Antibody Fv variants against the pyocin activator protein PrtN

A loop methionine, surrounded by heavy-chain side chains in the starting complex, is the most distinctive residue of this site on PrtN, the pyocin activator protein from Vibrionaceae. The structures and binding outcomes described here are all computed predictions, with no measured affinities behind them.

The target, possibly one domain of the protein: MITKFNNLDAKVVLLMKFGMSPVIPLHEIAVEYLGMSFNTALKKARTQSLSLPAFRLDDSQKSEWMVSLEDLANLITQQADKARAEWEELRDIAL

The starting Fv: VH: QVQLVQSGAEVKKPGSSVKVSCKASGYTDNYYFISWVRQAPGQGLEWMGRIVFPVGGTNYAQKFQGRVTITADKSTSTAYMELSSLRSEDTAVYYCARASLESSVIGIMDYWGQGTTVTVSS VL: QSVLTQPPSASGTPGQRVTISCSGSSSNIGVLSVNWYQQLPGTAPKLLIYDNNKRARGVPDRFSGSKSGTSASLAISGLQSEDEADYYCAAWDASLSAEVFGGGIKLTVL

Antibody residues carry VH or VL and are numbered sequentially along each chain, while residues without a chain name belong to the target. The methionine is M20. At the start, VH covers it and the helix bearing L8, K11, V12, L15 and M16. VL lies over P22, V23 and the loop from F55 to D59. Each step mutates the best design so far.

1. VH V52->L lengthens a side chain resting on M20, and VL S97->N replaces one with no consistent target contact. The pair is superior to the start by the score, and both mutations are kept. VH L52 now reaches L15 as well as M20, while VL N97 hydrogen-bonds to the G19 backbone, although VH S103 loses its backbone bond to K11. Extra reach plausibly helps at either position, but the two contributions cannot be separated.

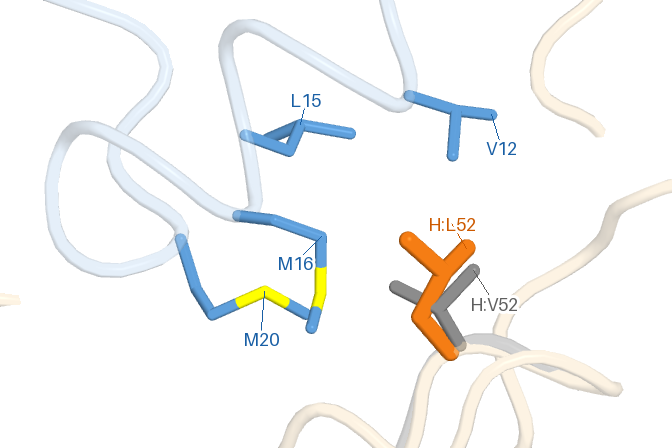
VH V52->L, with the old side chain gray, the new one orange, and target V12, L15, M16 and M20 blue. These views use one predicted model apiece and draw its polar contacts as dashes; the text follows the consensus of the predictions, so the two can differ.

2. This step combines VH Y31->I, VL S26->R and VL V31->M. The tyrosine lies on L8 and V12 and hydrogen-bonds to D9, the serine bonds to the L57 backbone and touches D58, and the valine meets F55 and L57. By the score the variant is inferior, so it is dropped. VH I31 retains only V12, and VL M31 keeps the valine's partners. VL R26 lies along L57 and D58, bonds to the R56 backbone and forms a salt bridge with D59. Losing the ring over the helix may outweigh what the arginine adds.

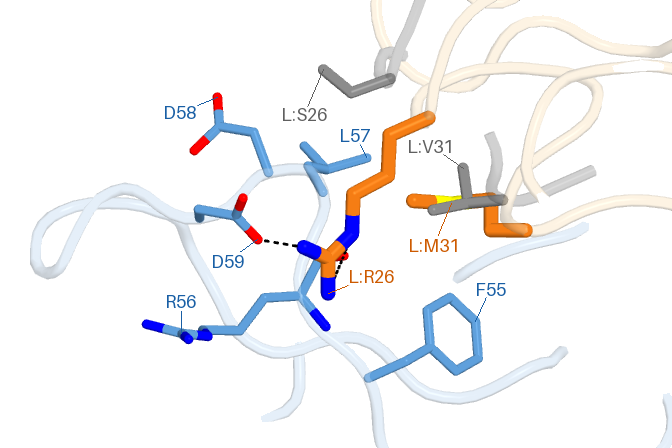
VL S26->R and VL V31->M beside target F55, R56, L57, D58 and D59.

3. VH F33->L removes a ring from L15 and M20, and VH N59->R changes another neighbour of M20. The result is about level with the best design so far, which stays. VH L33 only grazes M20, whereas VH R59 holds it and bonds to the G19 backbone. Contacts appear elsewhere with K11, S21 and L69, but VH L52 leaves L15 and VL N97 loses its bond to G19. Gains and losses may simply cancel.

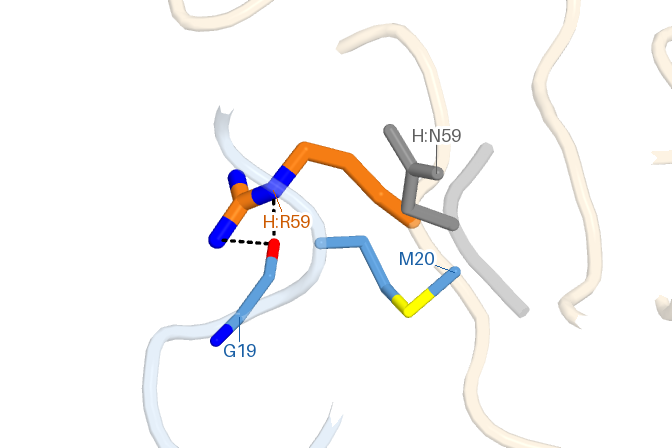
VH N59->R with target G19 and M20.

4. The mutations are VH L52->I, on L15 and M20; VH T58->I, at the fringe of M20; and VL S26->L, at the serine that bonds to L57 and touches D58. The score hardly moves, and none is adopted. Both isoleucines reproduce their predecessors' contacts, and VL L26 exchanges the hydrogen bond for packing against L57. VH position 52 seems to accept either isomer, as one might expect on a nonpolar patch.

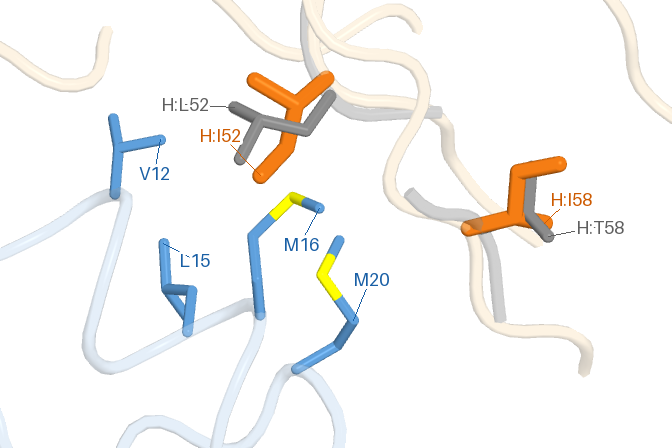
VH L52->I and VH T58->I near target V12, L15, M16 and M20.

5. VH L52->N puts an amide where leucine meets L15 and M20, and VL S26->F puts a ring where serine meets L57 and D58. This variant is far inferior by the score and is discarded. The Fv cannot be placed reliably on the target, so there are no new contacts to read. Burying a polar group against hydrophobic residues is a likely cost, though the phenylalanine could also be responsible.

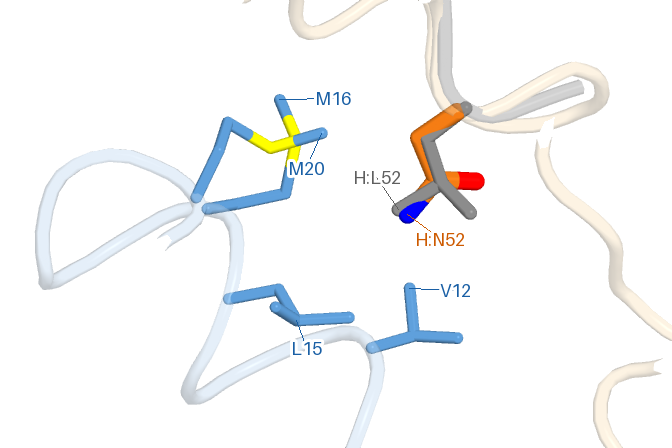
VH L52->N laid onto the earlier design's pose, with target V12, L15, M16 and M20.

6. VH S104->I and VL L32->H alter residues that just brush E70 and V23, respectively, while VL N97->D alters the partner of the G19 backbone. The combination scores as inferior and is set aside. VH I104 gains packing and a backbone hydrogen bond with E70, and VL H32 remains marginal to V23. VL D97 loses G19 and only skims S21 and P22. An aspartate side chain cannot donate a hydrogen bond to a carbonyl as asparagine can, which may explain part of the decline.

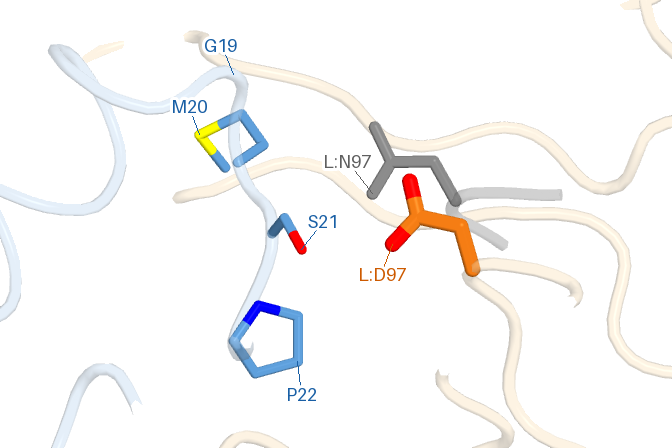
VL N97->D beside target G19, M20, S21 and P22.

7. VH L52->Y, on its own, replaces the leucine lying against L15 and M20. Tyrosine is inferior by the score, so leucine stays. The ring touches V12, M16 and M20 but misses L15. Nearby, VH N59 trades its packing against M20 for a bond to that residue's backbone, and VL N97 lets go of G19. The larger side chain probably disturbs the fit around the methionine loop.

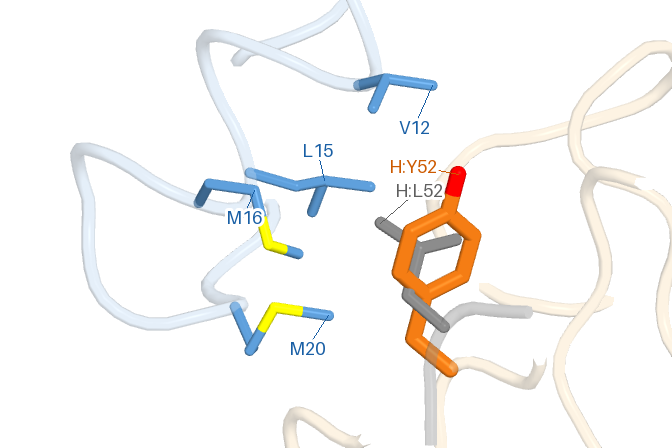
VH L52->Y among target V12, L15, M16 and M20.

8. VL L32->K introduces a charge at a position in glancing contact with V23. The score puts it inferior to the best design so far, and it is not kept. The lysine does form a salt bridge with E70, and VH I106 picks up K11 and E70, but the bond from VL N97 to G19 disappears. The ion pair may not repay the cost of stripping water from its charges and losing that bond.

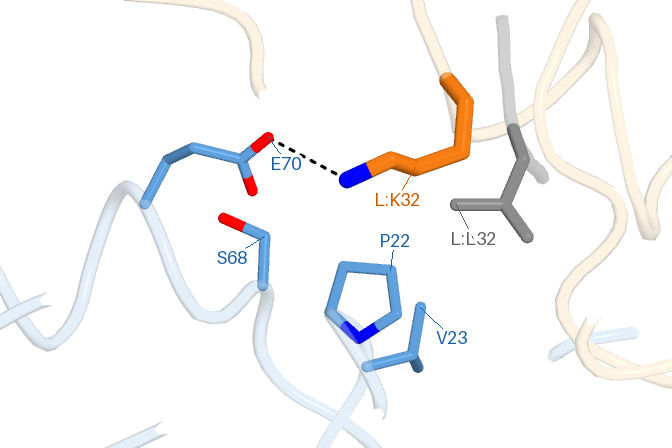
VL L32->K with target P22, V23, S68 and E70.

9. Here VH L52->D, VH L101->W and VL W92->I come together. VH L52 contacts L15 and M20, VH L101 sits on L8 and L15 with its backbone bonded to K11, and VL W92 covers P22. The outcome is far inferior by the score, with no trustworthy model of the complex, and all three are rejected. A charge against a nonpolar patch, extra bulk against the helix and the loss of a ring over proline could each do harm.

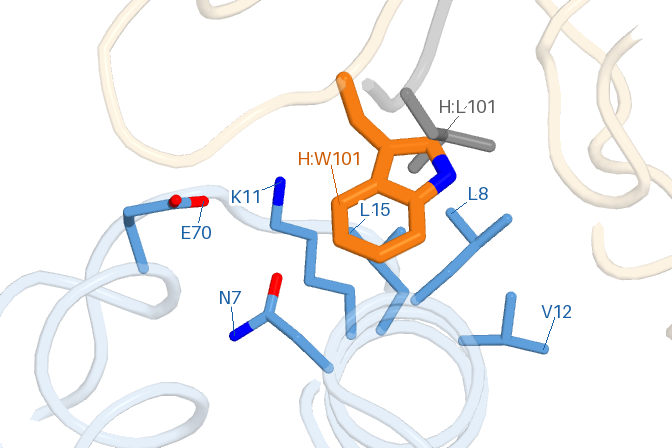
VH L101->W laid onto the earlier design's pose, with target N7, L8, K11, V12, L15 and E70.

10. VH P54->F and VL N52->S change residues with no persistent target contact, and VL N97->S returns the asparagine bonded to G19 to its starting identity. The variant proves inferior by the score and goes no further. None of the new side chains engages the target steadily, though VH S103 regains its backbone bond to K11. The missing G19 bond is the simplest explanation, but indirect effects of the other mutations remain possible.

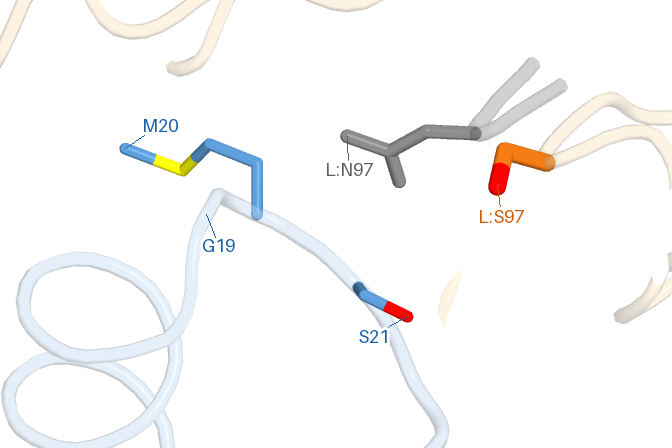
VL N97->S near target G19, M20 and S21.

11. VH R50->M replaces an arginine bonded to the M20 backbone, and VH V55->N replaces a valine that now rests on V12. Neither superior nor inferior by any clear margin, the pair is left behind. VH M50 lies against M20, VH N59 takes up a bond to the M20 backbone, and VH N55 meets M16. VH L52 loses L15, while contacts with S21 and P22 appear elsewhere. Neighbouring residues seem able to compensate for the arginine.

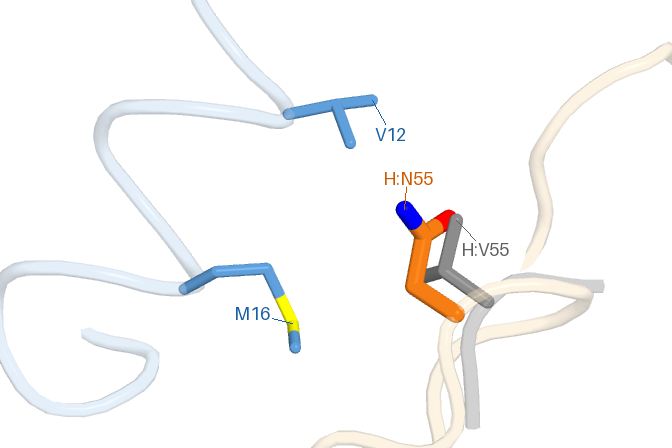
VH V55->N with target V12 and M16.

12. Tyrosines enter through VH G57->Y, where glycine scarcely reaches M16 and M20, and VL V31->Y, where valine contacts F55 and L57. Together they are inferior by the score, and neither is retained. VH Y57 settles onto M16 and M20, and VL Y31 adds packing with R56 and a bond to its backbone. However, VH L52 loses L15 and VL N97 loses G19. As in step 7, added bulk may make new contacts at the expense of existing ones.

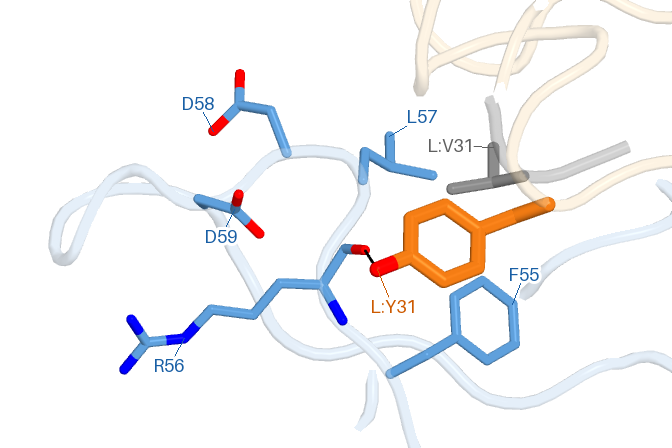
VL V31->Y beside target F55, R56, L57, D58 and D59.

13. VH S103->Q lengthens a CDR-H3 residue lying at the edge of K11 and E70. This single mutation is superior by the score and joins the best design so far. The glutamine itself makes no stable target contact, but VH I106 now rests on P22. A shift in the loop's conformation is conceivable, though the contacts do not really explain the gain.

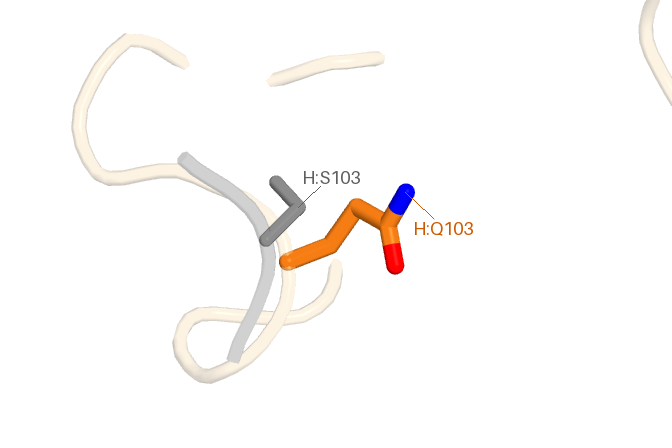
VH S103->Q, with no target residue near enough to be drawn.

14. VH Y31->F removes the hydroxyl from the ring on L8 and V12, and VL V31->T introduces one beside F55 and L57. The score is essentially unchanged, so the step 13 design stands. Both new residues keep the same partners. Read alongside step 2, this suggests that the ring matters more than the hydroxyl at VH position 31.

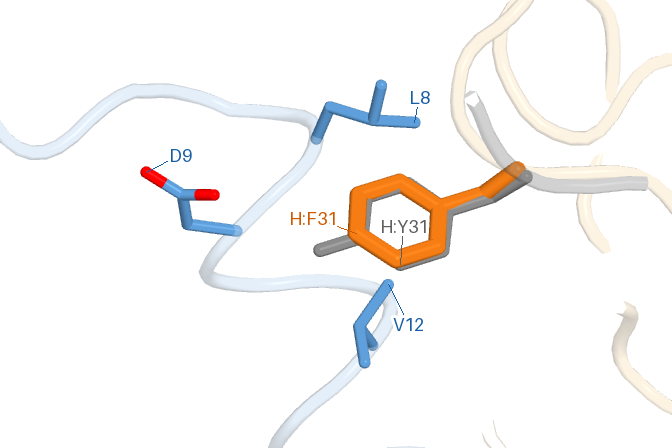
VH Y31->F with target L8, D9 and V12.

15. VH I106->E changes the residue on P22, VL S26->R changes a serine that here touches only D58, and VL S95->R changes one just within reach of L57. By the score the trio is superior, and it is carried forward. VH E106 still contacts P22. VL R26 runs along L57 and D58, bonds to the R56 backbone and pairs with D59, despite lying near the positive charge of R56. VL R95 rests on L57, bonds to its backbone and pairs with D58. Complementing the two aspartates is a likely benefit, but no mutation is isolated, and VL R26 also appears in the inferior variant of step 2.

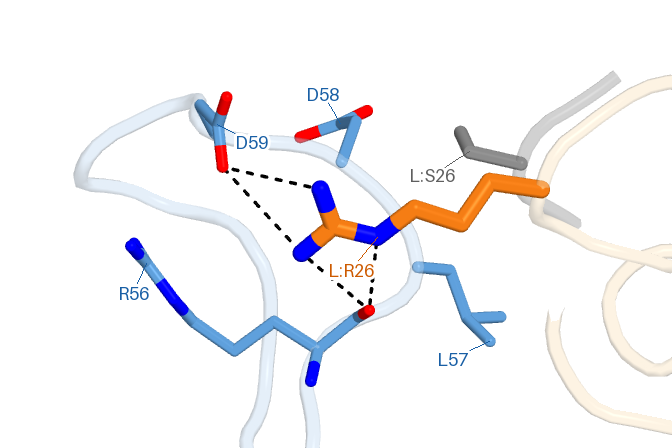
VL S26->R beside target R56, L57, D58 and D59.

The best design overall is that of step 15: VH: QVQLVQSGAEVKKPGSSVKVSCKASGYTDNYYFISWVRQAPGQGLEWMGRILFPVGGTNYAQKFQGRVTITADKSTSTAYMELSSLRSEDTAVYYCARASLEQSVEGIMDYWGQGTTVTVSS VL: QSVLTQPPSASGTPGQRVTISCSGSRSNIGVLSVNWYQQLPGTAPKLLIYDNNKRARGVPDRFSGSKSGTSASLAISGLQSEDEADYYCAAWDARLNAEVFGGGIKLTVL

It carries VH V52->L, VH S103->Q, VH I106->E, VL S26->R, VL S95->R and VL S97->N. It is far superior to the start by the score, and its interface is predicted with confidence.

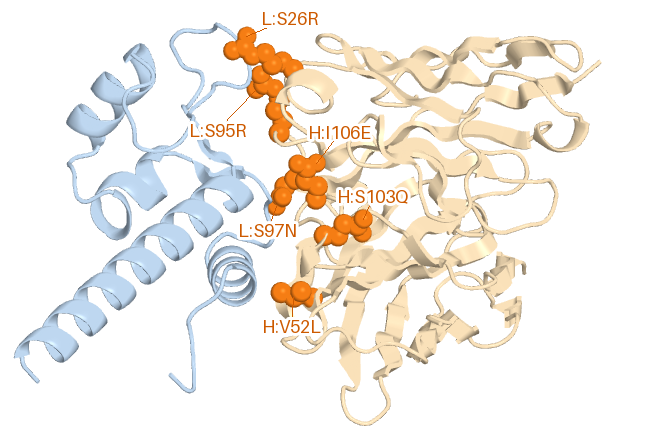
The whole final complex, with the target pale blue, the Fv pale orange, and side chains that differ from the start as orange spheres.

For this target, the predictions favor a hydrophobic centre with polar contacts around it. VH Y31 and VH L101 cover the helix, VH F33 and VH L52 meet L15 and M20, and VL W92 covers P22. VH position 52 appears to want a medium aliphatic side chain, VH position 31 an aromatic ring, and VL position 31 something compact. Around these, the favored combination has an amide at VL position 97 for the G19 backbone, arginines at VL positions 26 and 95 for D59 and D58, and glutamine at VH position 103, whose role is unclear. The clearest things to avoid are tyrosine at VH position 52 and lysine at VL position 32. Combined mutations also argue against asparagine or aspartate at VH position 52, and against bulky additions that give up the modelled contacts with L15 and G19.